# Changes to a minibinder against 5-hydroxyisourate hydrolase

The target is a bacterial 5-hydroxyisourate hydrolase.

Target sequence: MTGLSTHVLDAVTGRPARGVRVTLLDATGSELASGTTDSDGRIAELAGSVLAAGRYQLVFDTGTWFSDNAIEGFYPEVIISFVADGTAGRLHIPLLLSPYAYSTYRGS

Starting binder sequence: HNPPPEDIAEIRRITRDVIEEMIREGNDDYSDLVWDTVKMLARHGYQLLFVDLRVDKEGNAKMLIIVEKNGYVYLVTIIKEASEPEFEVIVELQ

In silico complex, binder last:
């Protein structure tokens, strides 16, 4: 059973990126869940306890966050496509966000 | 007129301080190590260019962090063998 969490960092300042809207989509593009990063830049449980094996997309509304913070940013959104293998384990997909670059990696 | 040696020492110190805090807290989540290292480097003016984290089935981990400051690029490599208590930290000017 797979839980899903995310974490967004303002990689320029080293501060958490609070208020980023994040949406989880399944392989057909249907919304499964959505949330907004908290004061620590986290969504601790974006999906409930279970993601079936398959392909998904995590969509970050970075454009609104840039605008709300008076930042000229290149990305109206960031989309991270990933695979869940259906095993018991948490998926953590962080976003390290800059105005003109981002990084992600599979968390533990 | 070669400031990189001071930057290398500072990057190494920042990275080892993050590792020591993780050990003190009993935190074995390498995702947090990458996150906190990037965070602390950014707070010292080192801007992130790239990260990678790999953990194999035995629990061996390798972390790569590339940062830039004042036109200089630094590669930070953090290696943790599951069978060893210590982390290896390598900081190189690119």
């Amino acid at each position: 059973m797979t839980g899903l969490s995310t974490h967004v960092l303002d990689a320029v300042t080293g501060r958490p990126a609070r208020g980023v809207r994040v949406t989880l989509l399944d392989a057909t593009g249907s919304e499964l869940a959505s949330g907004t990063t908290d004061s620590d830049g986290r969504i601790a449980e974006l999906a409930g306890s279970v993601l079936a094996a398959g392909r998904y997309q995590l969509v970050f509304d970075t454009g609104t966050w840039f605008s709300d913070n008076a930042i000229e940013g290149f990305y109206p959104e960031v989309i991270i496509s990933f695979v869940a293998d259906g095993t018991a384990g948490r998926l953590h997909i962080p976003l390290l966000l800059s105005p003109y670059a981002y990084s992600t990696y599979r968390g533990s | 007129h070669n400031p990189p040696p001071e930057d290398i020492a500072e990057i190494r110190r920042i990275t080892r301080d993050v590792i020591e805090e993780m050990i003190r807290e009993g935190n074995d989540d390498y995702s947090d190590l990458v996150w906190d290292t990037v965070k602390m480097l950014a707070r010292h003016g080192y801007q992130l260019l790239f990260v990678d984290l790999r953990v194999d089935k035995e629990g061996n981990a390798k972390m790569l962090i590339i940062v830039e400051k004042n036109g200089y690029v630094y590669l930070v490599t953090i290696i943790k063998e599951a069978s060893e208590p210590e982390f290896e930290v390598i900081v190189e000017l690119q």

All structures and binding effects here are computed rather than measured, and may be mistaken.

## Trial 1: A42→L

After A42→L, the binder is predicted to show a large loss in affinity relative to the template, meaning the best design so far, here the starting one. Binder A42, in helix 2, only grazes target A11, V12, T13 and G14. With leucine, no reliable bound arrangement emerges, possibly because the larger side chain has no room. Alanine stays.

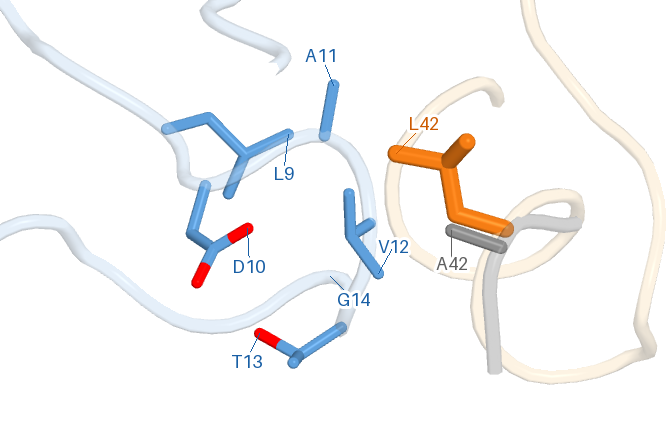
A42→L, with the old side chain in gray, the new one in orange and target residues L9 through G14 in blue. In every panel, a dashed line is a polar contact in that particular model; the description keeps to bonds found in a majority of the models.

## Trial 2: A42→Q

Relative to the template, A42→Q makes the predicted interaction with the target much weaker. Again the binder cannot be placed with confidence. Polar glutamine fares like nonpolar leucine, which suggests that size is the difficulty beside target A11 to G14. The change is dropped.

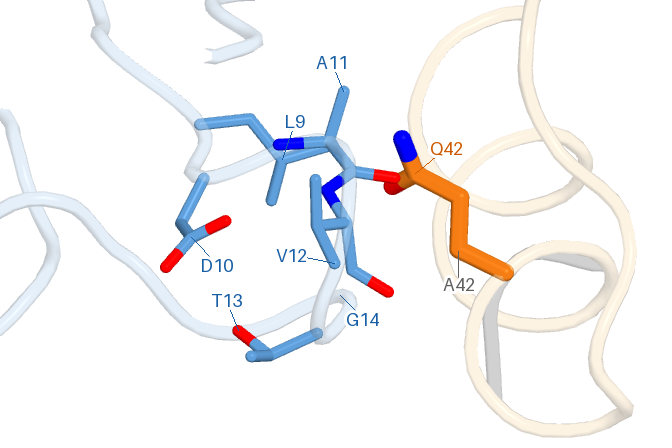
A42→Q, laid onto the template's pose, beside target residues L9 through G14.

## Trial 3: W35→F

The W35→F variant is set against the template, and its predicted binding is superior. In helix 2, binder W35 rests against target H7, V8, L9, P94 and L96. Phenylalanine keeps all but P94 and adds a backbone hydrogen bond with target Y105, while binder V38 gains contact with target L9. The smaller ring may let the helix settle more snugly on this largely nonpolar patch. The variant becomes the template.

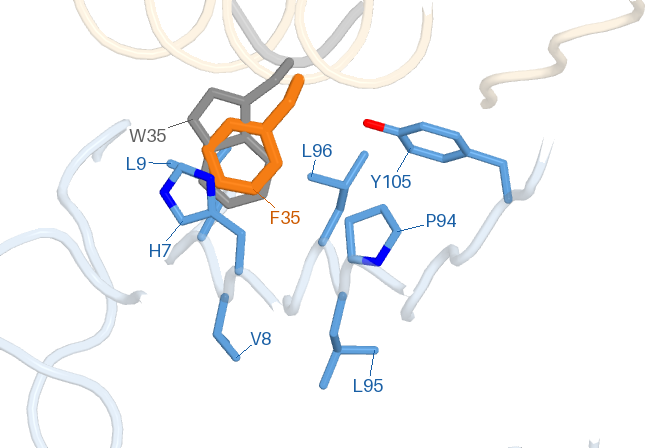
W35→F among target H7, V8, L9, P94, L96 and Y105.

## Trial 4: V34→L

After V34→L, the binder is expected to show about the same affinity as the template. Either side chain leans from helix 2 onto target Y105, so the extra carbon finds no new partner. The template keeps valine.

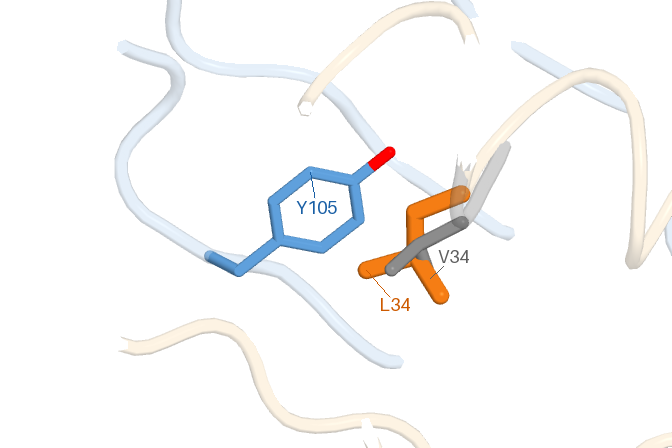
V34→L beside target Y105.

## Trial 5: F35→P

Relative to the template, F35→P makes the modelled interaction far weaker. No dependable complex is obtained to compare with the ring's fit against target H7, V8, L9 and L96. Proline removes that aromatic surface and lacks the amide hydrogen that a helix uses for bonding, and either could contribute. Phenylalanine stays.

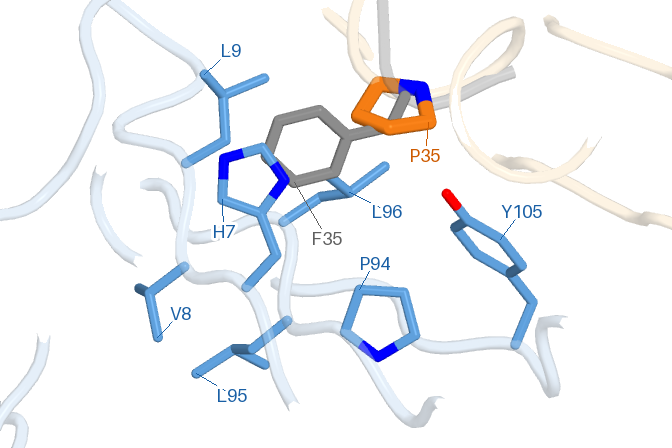
F35→P among target H7, V8, L9, P94, L96 and Y105.

## Trial 6: Q47→R

Set against the template, the Q47→R variant is inferior in predicted binding. Binder Q47, in strand 1, forms a hydrogen bond with the backbone of target V12, whereas arginine makes no lasting contact. Binder L48 newly meets target A11, but this apparently does not replace a bond suited to glutamine's reach. The change is set aside.

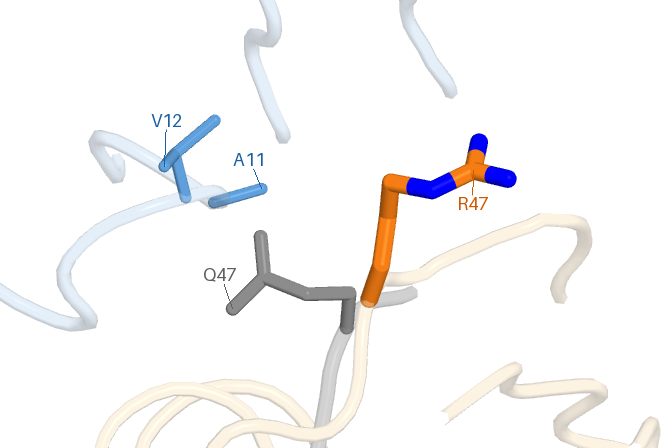
Q47→R near target A11 and V12.

## Trial 7: L53→V

After L53→V, computed affinity is roughly level with the template's. In the template, this strand 1 leucine lies against target Y105 and G107. The shorter valine reaches only Y105, suggesting that the contact with G107 adds little. Leucine is retained.

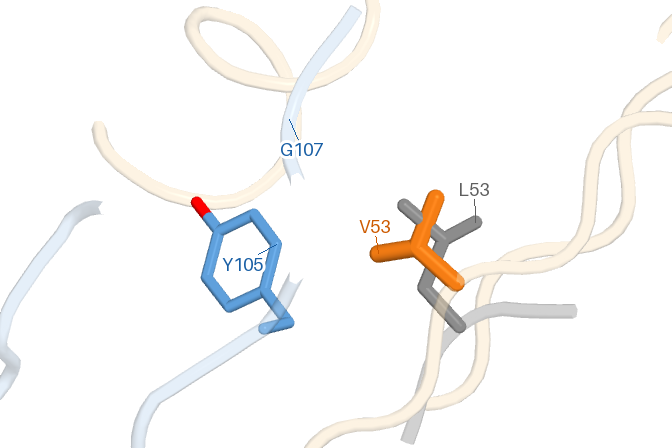
L53→V beside target Y105 and G107.

## Trial 8: F35→V

Compared with the template, F35→V makes the predicted interaction much weaker. The binder's position on the target becomes uncertain, leaving no new contacts to read. Valine is probably too short to cover target H7, V8, L9 and L96, and its branching near the backbone suits helices poorly. The template is unchanged.

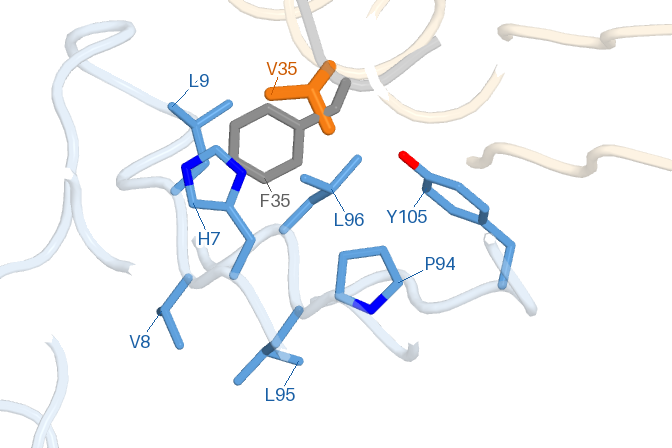
F35→V among target H7, V8, L9, P94, L96 and Y105.

## Trial 9: R43→S

The R43→S variant is weighed against the template, and its modelled binding is inferior. Binder R43, in helix 2, lies over target G14 and forms a hydrogen bond with its backbone. Serine merely brushes target T13 and G14, and seems too short to maintain the bond. Arginine stays.

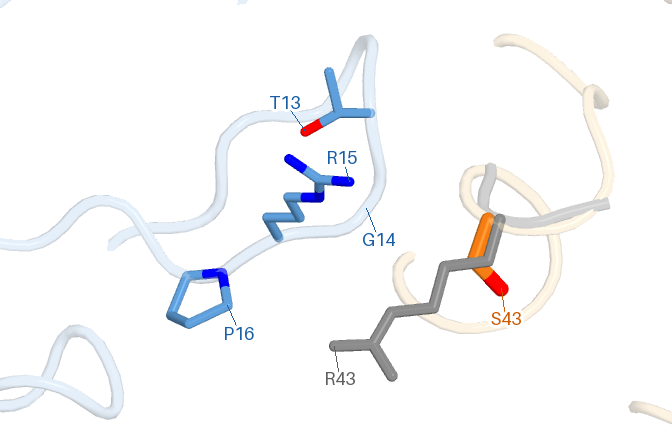
R43→S near target T13, G14, R15 and P16.

## Trial 10: K39→A

After K39→A, the binder is predicted to show a large gain in affinity over the template. In the template, K39 of helix 2 contacts target L9; alanine fits against both L9 and G14. Binder R43 also comes close to target R15, a pairing of like charges that is unlikely to help.

These small shifts do not fully explain so large a gain. Plausibly, a charged, flexible lysine is costly to confine against a leucine, while a methyl group fits easily and favors the helix. The variant becomes the template, now carrying W35→F + K39→A.

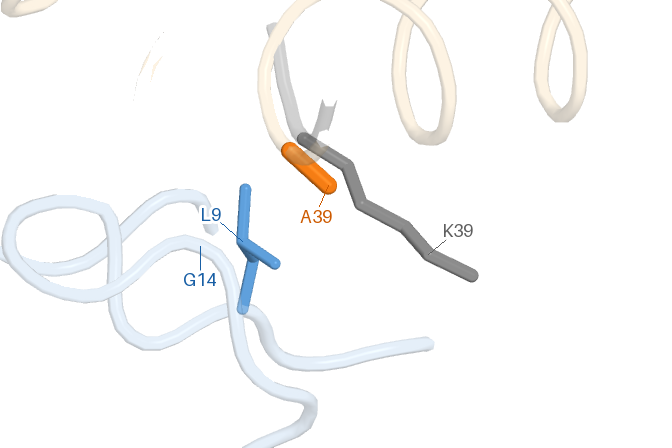
K39→A beside target L9 and G14.

## Trial 11: D32→Q

Relative to the new template, D32→Q makes the computed interaction weaker. Binder D32, in helix 2, forms a salt bridge with target R42, which neutral glutamine reduces to a hydrogen bond. Binder F35 picks up target P94, but the lost charge pairing appears to matter more. Aspartate is kept.

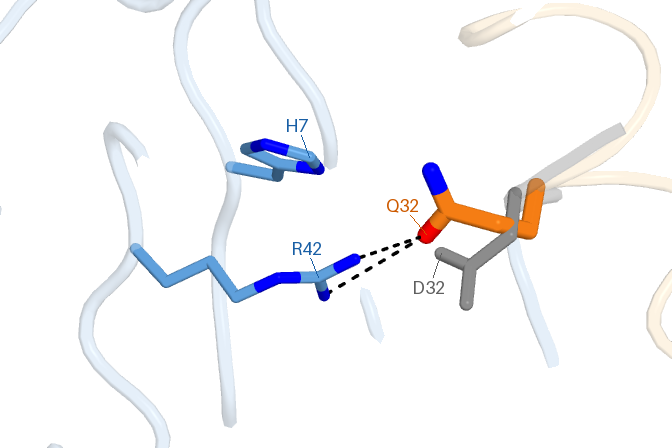
D32→Q near target H7 and R42.

## Trial 12: D32→Y

Set against the template, the D32→Y variant has far inferior predicted binding. Tyrosine gives up the salt bridge to target R42 and lies against target H92, while binder S31 loses touch with target G107. Both substitutions at this position point to the value of a negative charge, and tyrosine does not even keep glutamine's hydrogen bond. The change is dropped.

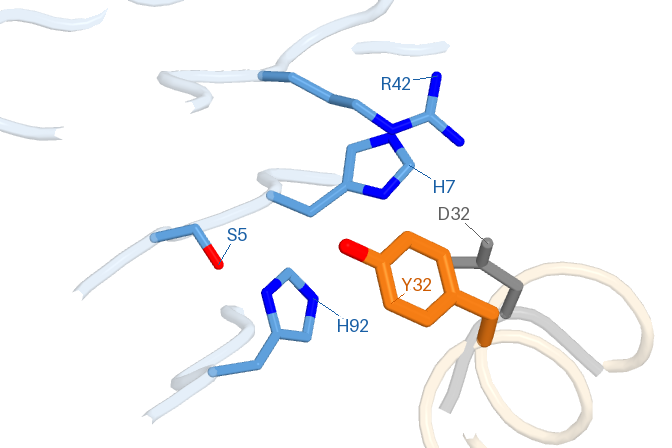
D32→Y among target S5, H7, R42 and H92.

## Trial 13: Y72→H

After Y72→H, the binder is expected to roughly match the template in affinity. Neither residue at this strand 3 position makes persistent contact with the target. Binder S31 loses its contact with target G107, at no evident cost. The template keeps tyrosine.

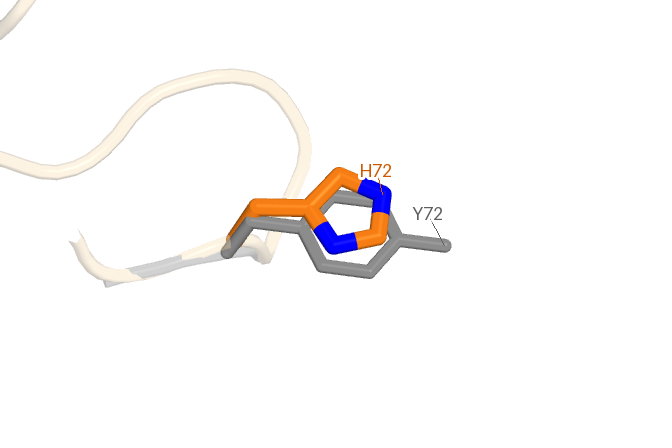
Y72→H, with no target residue near enough to be drawn.

## Trial 14: L75→K

Relative to the template, L75→K makes the predicted interaction neither clearly stronger nor weaker. This binder position, also in strand 3, does not engage the target before or after, so the added charge presumably has no partner there. Leucine stays.

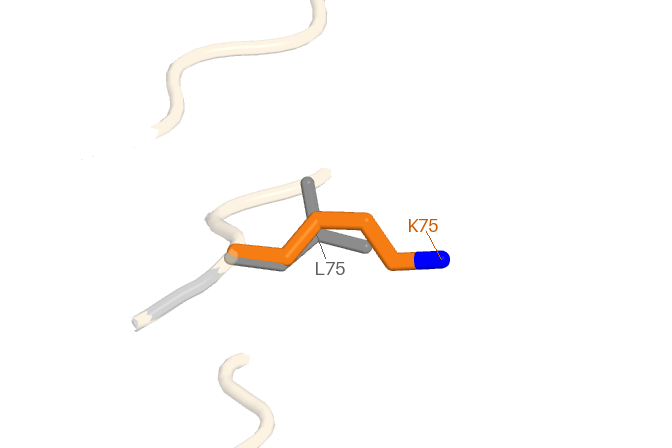
L75→K, with no target residue near enough to be drawn.

## Trial 15: F35→L

The F35→L variant is set against the template, and its computed binding is far inferior. Leucine still meets target H7, L9 and L96 and adds P94, but loses V8 and the backbone hydrogen bond with Y105. Binder S31 gains a hydrogen bond to target Y105 without rescuing the result. Nonpolar character alone seems insufficient here, and a broad, flat ring probably matters. Phenylalanine is retained.

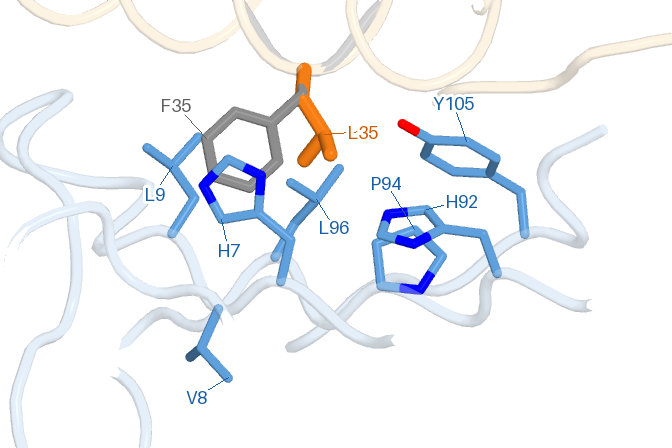
F35→L among target H7, V8, L9, H92, P94, L96 and Y105.

## Trial 16: F35→Y

After F35→Y, predicted affinity is about on a par with the template's. Tyrosine preserves the ring's contacts with target H7, V8, L9 and L96. It forms hydrogen bonds with target H7 and the backbone of V8, while the backbone bond with Y105 disappears. The result supports a preference for a single aromatic ring, with the new bonds perhaps only repaying that loss and the cost of taking a hydroxyl out of water. The template is unchanged.

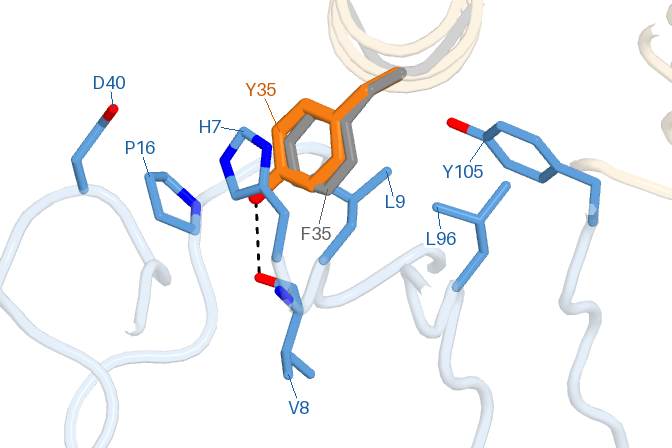
F35→Y among target H7, V8, L9, P16, D40, L96 and Y105.

## Trial 17: V51→L

Compared with the template, V51→L makes the modelled interaction weaker. Binder V51, in strand 1, sits against target L96 and Y105, and leucine keeps both while adding S103. The contacts do not explain the loss, though the longer side chain may fit less comfortably. Valine stays.

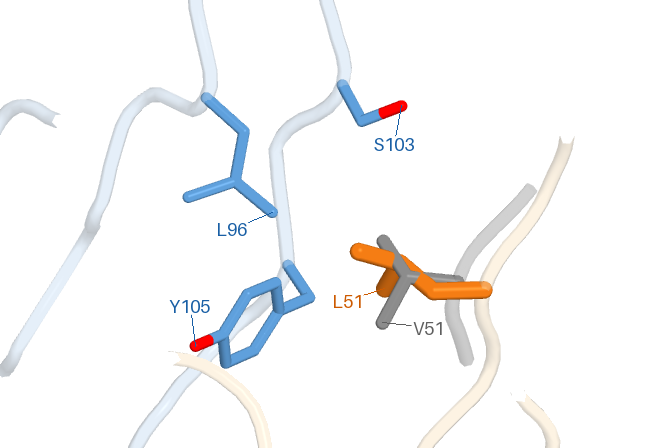
V51→L beside target L96, S103 and Y105.

## Trial 18: S31→R

Weighed against the template, the S31→R variant is inferior in predicted binding. Binder S31, in helix 2, touches target G107 and makes a backbone hydrogen bond with Y105. Arginine keeps that bond, leaves G107, lies along target H92 and Y105, and bonds to the H92 backbone. Binder V55 also gains a main-chain hydrogen bond with target G107.

The new positive charge, however, sits near target R106. Repulsion, together with the cost of ordering a long side chain, may outweigh the added contacts. Serine is kept.

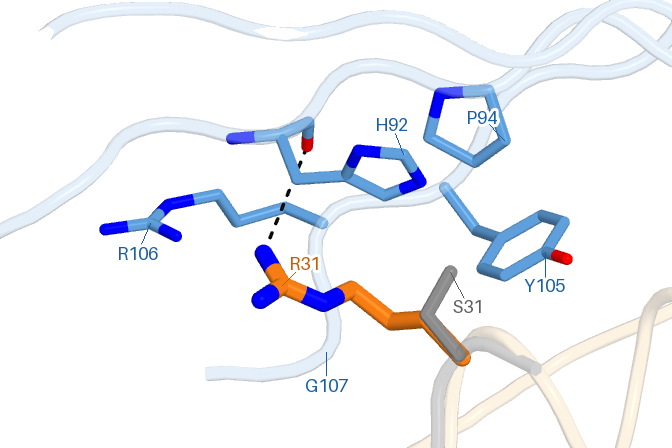
S31→R among target H92, P94, Y105, R106 and G107.

## Trial 19: V38→A

After V38→A, the binder is predicted to lose affinity relative to the template. Binder V38, in helix 2, nestles against target L9 and L96, which alanine scarcely reaches. Binder S31 gains a hydrogen bond to target Y105 and binder L48 meets target A11, but these apparently cannot make up for the lost nonpolar packing. Valine is retained.

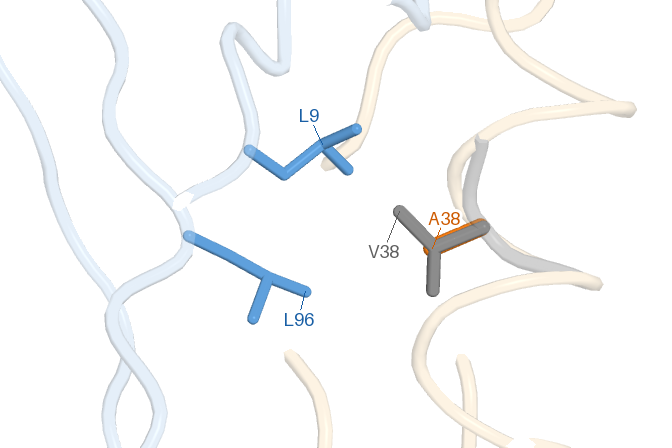
V38→A beside target L9 and L96.

## The final design: W35→F + K39→A

The best design overall carries W35→F + K39→A. It is predicted to bind far better than the starting binder, and its interface is modelled with confidence.

Final binder sequence: HNPPPEDIAEIRRITRDVIEEMIREGNDDYSDLVFDTVAMLARHGYQLLFVDLRVDKEGNAKMLIIVEKNGYVYLVTIIKEASEPEFEVIVELQ

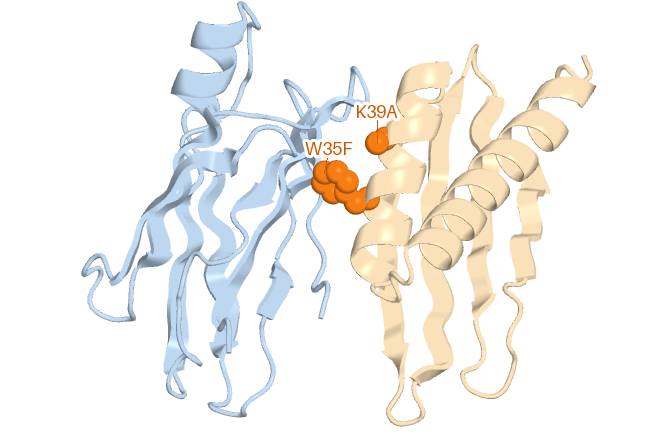
The whole final complex, with the target in pale blue, the binder in pale orange and the side chains from W35→F + K39→A as orange spheres.

## What this target wants from a binder

The predictions favor a helix that covers target H7, V8, L9 and L96 with closely sized side chains. Binder position 35 does best with phenylalanine or tyrosine; tryptophan is less favorable, and leucine, valine and proline are strongly disfavored. Position 38 prefers valine's bulk to alanine. Near target G14, by contrast, alanine is favored at binder positions 39 and 42, over lysine at the former and leucine or glutamine at the latter.

Around this center, the predictions favor specific polar partners: binder D32 for the charge of target R42, and binder R43 and Q47 for the backbones of target G14 and V12, respectively. Nonpolar binder residues V34, L48, V51 and L53 complete the cover over target L96 and Y105. Binder positions 34 and 53 accept either valine or leucine, whereas 51 prefers valine. Position 31 does better with serine than with an arginine that approaches target R106.

The changes at binder positions 72 and 75, off the interface, make little predicted difference. Within it, the predictions argue against crowding the small positions, removing the polar anchors or adding contacts at the expense of shape and charge.